The target is a phBC6A51-type homeodomain-containing protein from Pseudomonadota: MSDAIHRQGSVHSSDDRRIAAIQFVLLGSMRRTAEATGIPVRTLYDWQKTDWWETLVAQVRTEMEGEIDATLSKMIQLALAATMDRLENGDYVVTAKGEIVRKPVSARDVMAILAMAIDKRQVLRDAMATVPQQRLGNLADRLRELGEHKRNATSPV

The starting design is a 92-residue minibinder: MSKKNLKKFSKQEAKEIAELFFEGMGALVDEAMKDPRQRAVVLMLFKYFVDAMKDRNGLNDDVKSIIRDFFKKHPGFEKEVKLLFGDDILDQ

Predicted starting complex, target first:
């Protein structure tokens, strides 16, 4: 009984706080953040009243922006490369026997596919520009650090 | 606020945009999920994509079907999406 009182207000680590701020920026919901982190929702609402939480969330939002944009650019590059591969080497089809073979794309379909891919690349970039500008560099580093800690705790078997 | 003024997608535009997005995501998601930093980035990109589609009336049945097919191919990604964003992320 008395131990429950001592654990009231126990301090979460700076990593736990950063993980929670990351989840809150991702989710926009204190209840969802609590579910994802295991931190009681009441604790998160208490943190919301503090200056340090407001500062941390703003910092995390700023940190996510560049990595999101860079990864989107990489995704678009990979999608276009896959499109070019299919245009050059043929589209994938599954035969009646379940084998995967490559079927040539007609010249007319090549031009239609290229026009669509170029246009949709720009439309996708424009649509995603409404995503909040957050820098992911420090966020990504914090998640990497936590992943390395977890892997080191379980890996050296 | 400014999202009220966004040009809405036609059904075919939304489908083509989703096909492009998930082709690119499919090429890197499994590797990204192995690293906590990259995992957060791809999950955030997914969330932002869904929000952008909702804002432009683009989360239609074709796009939802593309997303569900993507989840079938990447069950670890689906698990993290549901954990972080809830089972109802595709509801409008």
């Amino acid at each position: 009984m008395s131990d429950a009182i001592h654990r009231q207000g126990s301090v979460h680590s700076s990593d736990d706080r950063r993980i929670a701020a990351i989840q809150f920026v991702l989710l926009g919901s204190m209840r969802r953040t609590a579910e994802a982190t295991g931190i009681p929702v009441r604790t998160l609402y208490d943190w919301q009243k503090t200056d340090w939480w407001e500062t941390l969330v703003a910092q995390v939002r700023t940190e996510m922006e560049g990595e999101i944009d860079a990864t989107l650019s990489k995704m678009i590059q990979l999608a276009l490369a896959a499109t070019m591969d299919r245009l050059e080497n043929g589209d994938y089809v599954v035969t009646a026997k379940g084998e995967i073979v490559r079927k040539p794309v007609s010249a007319r379909d090549v031009m239609a596919i290229l026009a669509m891919a170029i246009d949709k690349r720009q439309v996708l970039r424009d649509a995603m520009a409404t995503v909040p500008q957050q820098r992911l560099g420090n966020l990504a580093d914090r998640l990497r650090e936590l992943g390395e800690h977890k892997r080191n705790a379980t890996s050296p078997v | 606020m400014s999202k009220k003024n966004l040009k809405k997608f036609s059904k075919q535009e939304a489908k083509e945009i989703a096909e492009l997005f998930f082709e690119g995501m499919g090429a890197l998601v499994d590797e990204a999920m192995k690293d906590p930093r990259q995992r957060a980035v791809v999950l955030m990109l997914f969330k932002y994509f869904v929000d952008a589609m909702k804002d432009r009336n683009g989360l239609n049945d074709d796009v939802k079907s593309i997303i569900r097919d993507f989840f079938k191919k990447h069950p670890g990604f689906e698990k993290e999406v549901k954990l972080l964003f809830g089972d109802d992320i595709l509801d409008q």

The site is mostly helical. Binder helix 2 lies against target Met75, Leu78, Ala79, Lys120 and Leu124, while helix 3 covers target Glu67, Ile68, Thr71 and Met128. All structures and binding outcomes here come from computation, not experiment. Each design is built on and compared with the reference, meaning the best design so far.

The p.Tyr48Arg substitution enhances predicted affinity for the target. In binder helix 3, tyrosine rests against target Met128, Val131 and Pro132. Arginine keeps Met128 and Val131, reaches Ile68 and forms a salt bridge with target Glu65. Its long stem and charged tip probably suit this nonpolar patch with an acidic edge. This design becomes the reference.

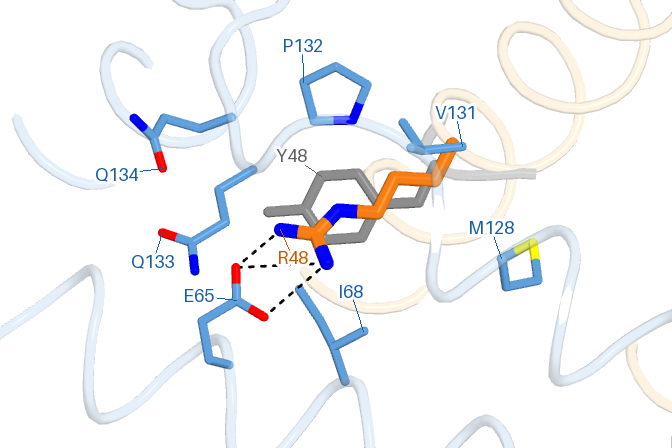
Binder p.Tyr48Arg, with the old side chain in gray, the new in orange, and target residues including Glu65, Ile68 and Met128 in blue. Throughout, dashed lines are the polar contacts of just the one model drawn; some don't hold up in repeat predictions, and the text doesn't count them.

With p.Phe9Val and p.Gly24Met in place, the binder is predicted to underperform the reference by a wide margin. Binder Phe9, in a loop, contacts target Val123, and Gly24, in helix 2, grazes target Met75, Leu78 and Ala79. The variant cannot be placed reliably. Methionine may crowd the target helix, or valine may fall short of Val123.

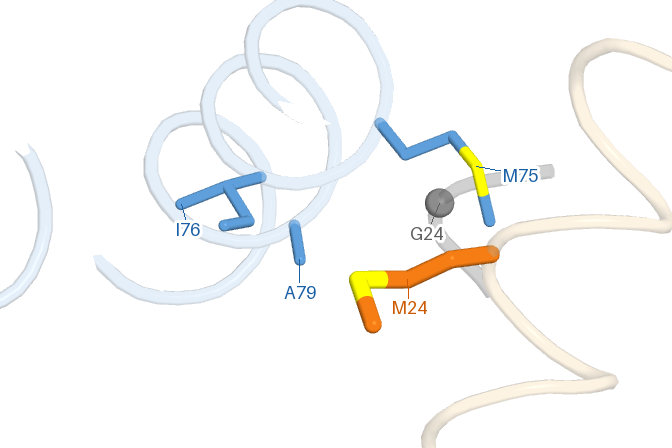
Binder p.Gly24Met with target Met75, Ile76 and Ala79.

The variant with p.Phe21Glu and p.Ala52Ile shows far poorer predicted binding. In the reference, binder Phe21 lies against target Met75 and Leu124, and binder Ala52 against target Ala127. No dependable bound structure emerges. Burying a carboxylate on a hydrophobic surface is a likely cost, though extra bulk at position 52 may contribute.

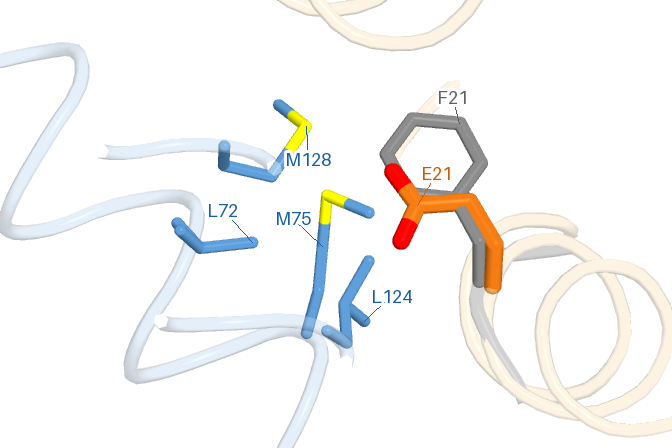
Binder p.Phe21Glu, overlaid on the reference pose, with target Leu72, Met75, Leu124 and Met128.

Bearing p.Lys3Tyr, the binder is expected to bind with about unchanged strength. This helix 1 position trades a contact with target Pro132 for one with Gln134, apparently an even exchange at the rim of the site. The reference keeps Lys3.

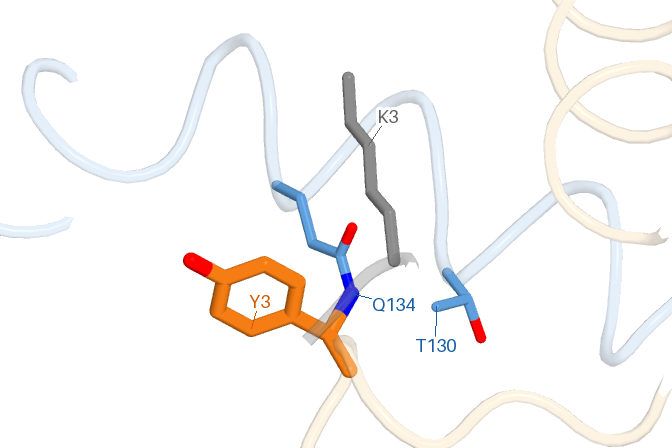
Binder p.Lys3Tyr with target Thr130 and Gln134, the old binder overlaid on the new pose.

For the p.Glu16Tyr variant, the computed strength of binding shrinks. Glu16, in binder helix 2, meets target Met116 and Lys120, whereas tyrosine retains only Met116. Along the same helix, Ile17 loses target Leu124, Leu20 loses target Lys120, and Glu23 loses its salt bridge to target Arg86. An acid facing Lys120 may help seat the whole helix.

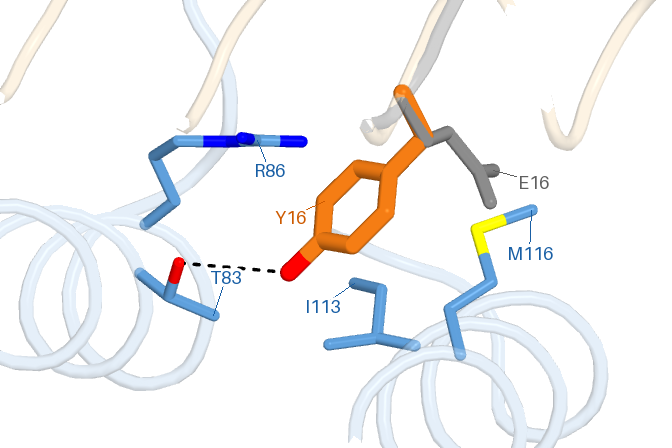
Binder p.Glu16Tyr with target Thr83, Arg86, Ile113 and Met116, the old binder overlaid on the new pose.

Predicted binding with p.Leu20Phe and p.Arg37Met improves. In binder helix 2, Phe20 keeps leucine's contacts with target Ala79, Lys120 and Leu124, drops Arg121, and extends to Ile76, Leu80 and Ala117. In helix 3, Arg37 pairs with target Glu67 but sits near the like charge of target Arg18; methionine instead lies against target Ile22, Glu63 and Met64. Better pocket filling and relief of repulsion could both contribute. Both substitutions enter the reference.

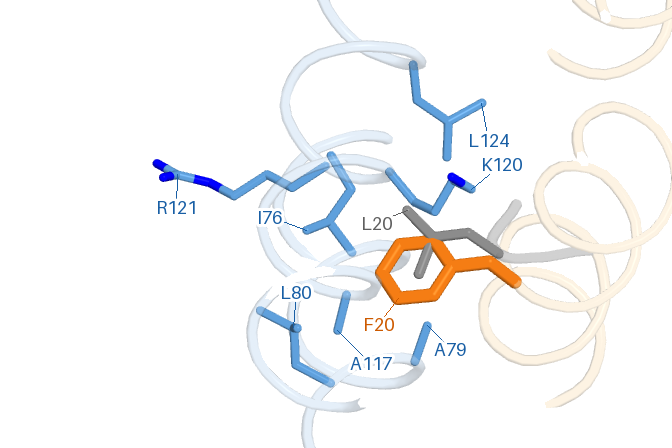
Binder p.Leu20Phe among target Ile76, Ala79, Leu80, Ala117, Lys120 and Leu124.

The p.Leu28Ile substitution is roughly neutral with respect to predicted affinity. Leu28, in binder helix 2, spans target Thr71, Lys74, Met75 and Leu78. Isoleucine holds only Lys74 and Met75, and binder Ala40 parts from target Leu26, which suggests some tolerance for looser packing here. The reference keeps Leu28.

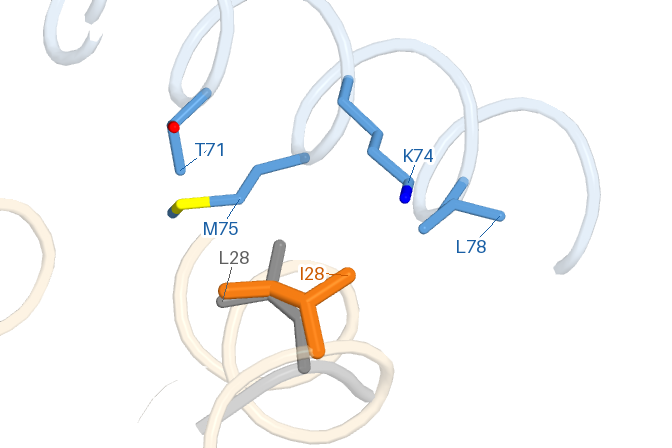
Binder p.Leu28Ile with target Thr71, Lys74, Met75 and Leu78.

With p.Leu28Ile and p.Gln38Lys in place, the binder approximately matches the reference in predicted binding. Binder Ile28 now touches only target Met75, and in helix 3 lysine replaces glutamine's hydrogen bond to target Glu67 with a salt bridge. Binder Ala40 and Leu84 lose target Leu26. The charge pair seems to offer little over the hydrogen bond, and neither substitution is kept.

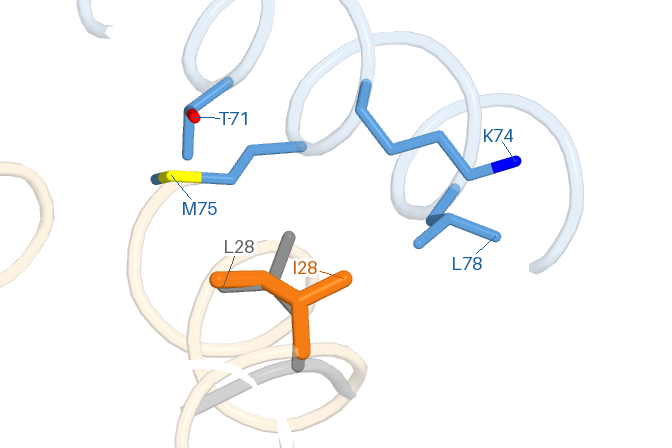
The p.Leu28Ile substitution of this pair, with target Thr71, Lys74, Met75 and Leu78.

The p.Leu45Ile variant shows essentially unchanged binding in the prediction. Both side chains reach from binder helix 3 to target Ile68, Thr71 and Met128, with isoleucine exchanging Leu72 for Met75. An aliphatic group of the same size appears to serve equally well. The reference keeps Leu45.

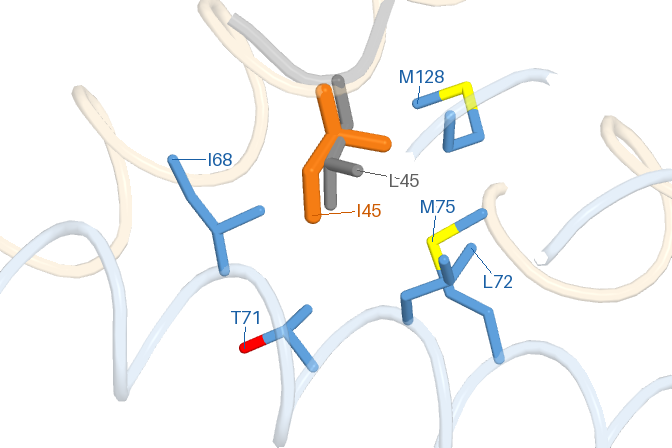
Binder p.Leu45Ile with target Ile68, Thr71, Leu72, Met75 and Met128.

Bearing p.Met37Arg and p.Gln38Lys, the binder is predicted to bind less strongly. Binder Arg37 regains its salt bridge to target Glu67, but gives up Glu63 and Met64 and again approaches target Arg18. Binder Lys38 finds no stable partner, and Pro36 loses target Ile19, among other shifts. Since Lys38 is tolerated alongside Ile28, arginine is the likelier cause, although the neighboring cations may also compete for Glu67.

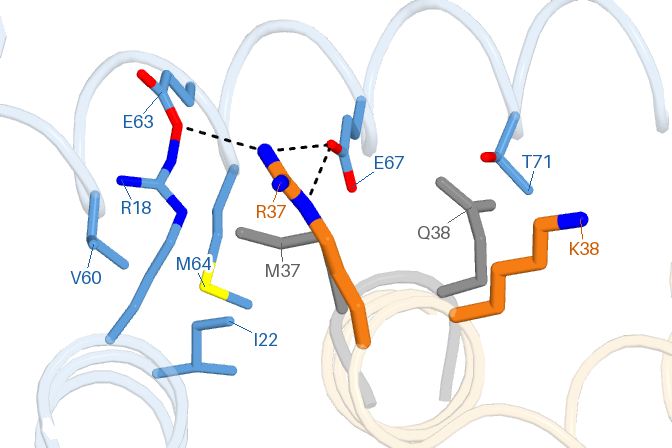
Binder p.Met37Arg and p.Gln38Lys with target Arg18, Ile22, Glu63, Met64 and Glu67.

For the variant with p.Leu45Lys and p.Ala52Gly, the modelled strength of binding shrinks sharply. Binder Leu45 nestles among target Ile68, Thr71, Leu72 and Met128, while binder Ala52 only brushes target Ala127. The variant's placement is too uncertain to assign contacts. Lysine would bring charge into a largely nonpolar pocket, and glycine may also weaken helix 3.

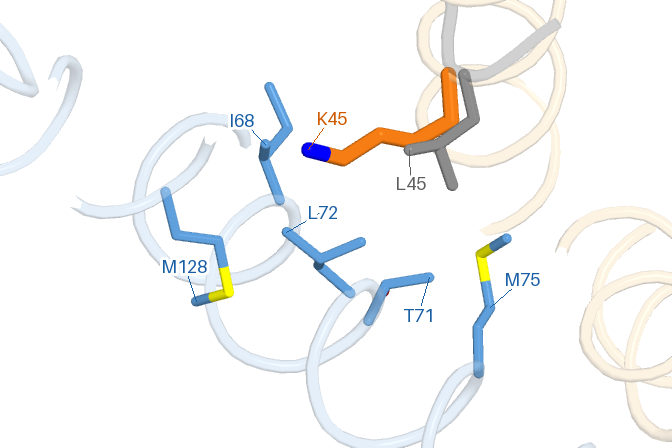
Binder p.Leu45Lys with target Ile68, Thr71, Leu72, Met75 and Met128.

Computed binding with p.Ile17Thr and p.Phe85Met improves. Ile17, in binder helix 2, presses against target Lys120, Val123 and Leu124, which threonine merely skims. Position 85, in helix 5, has no lasting target contact before or after. Binder Phe49 and Leu84 lose target Leu124 and Leu27, respectively. The contacts do not explain the gain. Both substitutions are carried into the reference.

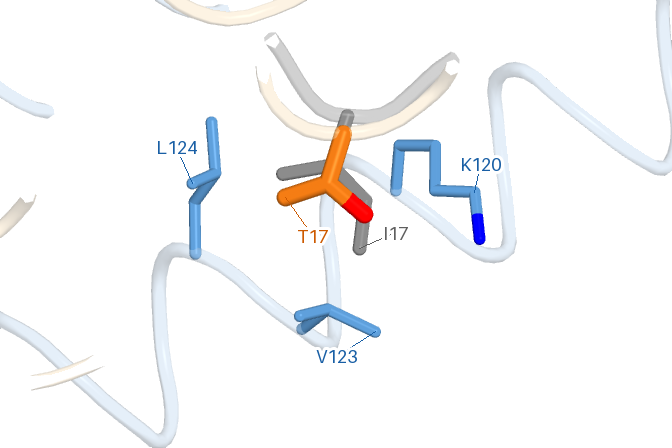
Binder p.Ile17Thr with target Lys120, Val123 and Leu124.

The p.Asn5Lys and p.Leu83Asp substitutions are together about neutral for predicted affinity. Binder position 5, in helix 1, has no consistent partner on the target in either form. Position 83, in helix 5, hydrogen-bonds to target Arg32 through its backbone, which aspartate supplies just as leucine does. Neither substitution is retained.

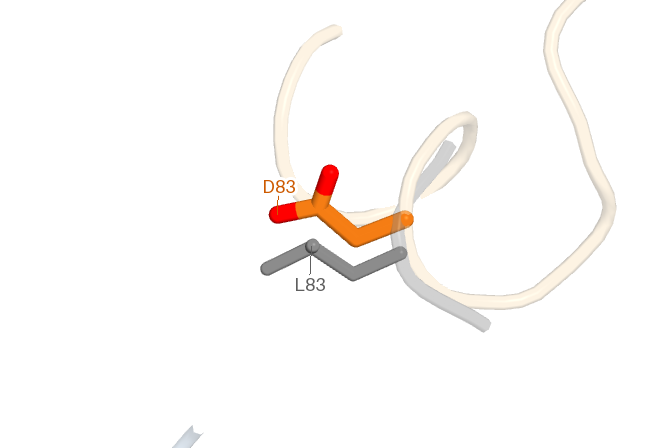
Binder p.Leu83Asp, with no target residue near enough to be drawn.

With p.Phe21Asp and p.Gly24Leu in place, the binder falls far behind the reference in predicted binding. Aspartate forfeits the ring's contacts with target Met75, Leu124 and Met128, while binder Leu24 meets Met75. The binder shifts, separating its Phe9 from target Val123 and its Glu16 from target Met116 and Lys120. Both an acid at 21 and bulk at 24 are plausible causes, but neither is tested alone.

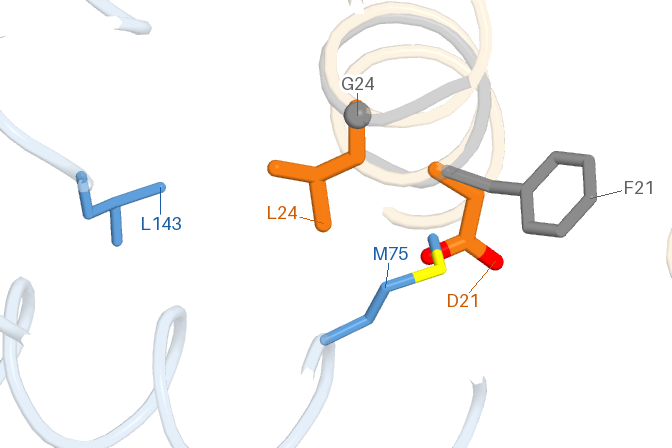
Binder p.Gly24Leu and p.Phe21Asp with target Met75 and Leu143, the old binder overlaid on the new pose.

The variant with p.Ala27Tyr and p.Leu45Tyr shows much poorer modelled binding. In binder helix 2, Tyr27 adds target Ala82 to alanine's contact with Leu78. Binder Tyr45 keeps target Ile68 and Leu72, trades Thr71 for Met128, and hydrogen-bonds to the Ile68 backbone. The added contacts may not repay the cost of accommodating the rings.

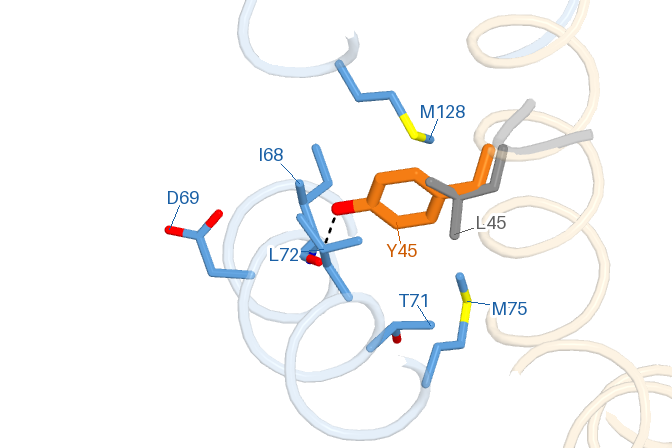
The p.Leu45Tyr substitution of this pair, with target Ile68, Thr71, Leu72 and Met128.

Bearing p.Leu45Tyr alone, the binder is expected to bind far less strongly. Tyrosine retains target Ile68, Thr71 and Leu72, adds Met75 and Met128, and again bonds to the Ile68 backbone. However, binder Glu16 loses its salt bridge to target Lys120, Phe20 loses target Ile76, and Leu83 loses its hydrogen bond to target Arg32. The ring probably wedges the surfaces apart, and it could account for the preceding design's loss without Tyr27.

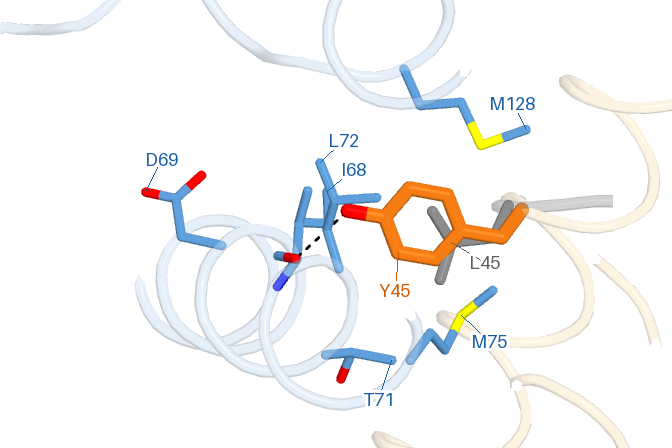
Binder p.Leu45Tyr alone, with target Ile68, Thr71, Leu72, Met75 and Met128.

The best design overall carries p.Ile17Thr, p.Leu20Phe, p.Arg37Met, p.Tyr48Arg and p.Phe85Met. Its interface is confidently modelled, and its predicted binding is far better than that of the starting design: MSKKNLKKFSKQEAKETAEFFFEGMGALVDEAMKDPMQRAVVLMLFKRFVDAMKDRNGLNDDVKSIIRDFFKKHPGFEKEVKLLMGDDILDQ

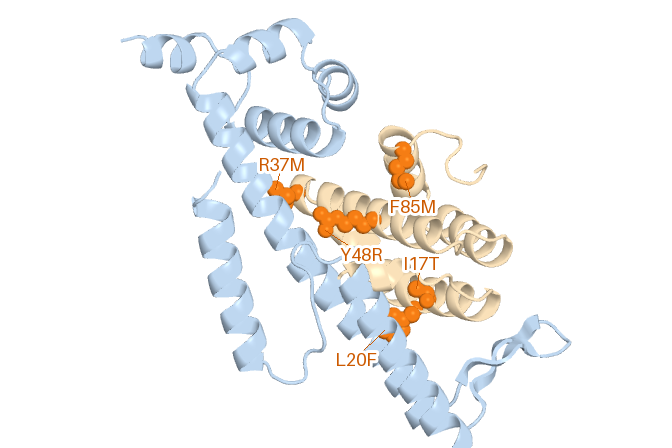
The final complex, with the target in pale blue, the binder in pale orange, and side chains that differ from the start as orange spheres.

The predictions favor a closely fitted hydrophobic face on binder helices 2 and 3. It presents Phe20 to target Ile76, Leu80 and Ala117, Phe21 to target Met75 and Leu124, and leucine or isoleucine at 45 to target Ile68 and Thr71. Around it they favor complementary charges, with binder Arg48 at target Glu65 and binder Glu16 at target Lys120, and an uncharged Met37 near target Arg18. Binder positions 3, 5, 28, 38 and 83 tolerate at least some change.

The clearest things to avoid are tyrosine at binder position 45 and, less severely, at 16. From paired substitutions only, the predictions also disfavor lysine at 45, an acid at 21, arginine at 37, and a bulky side chain in place of Gly24.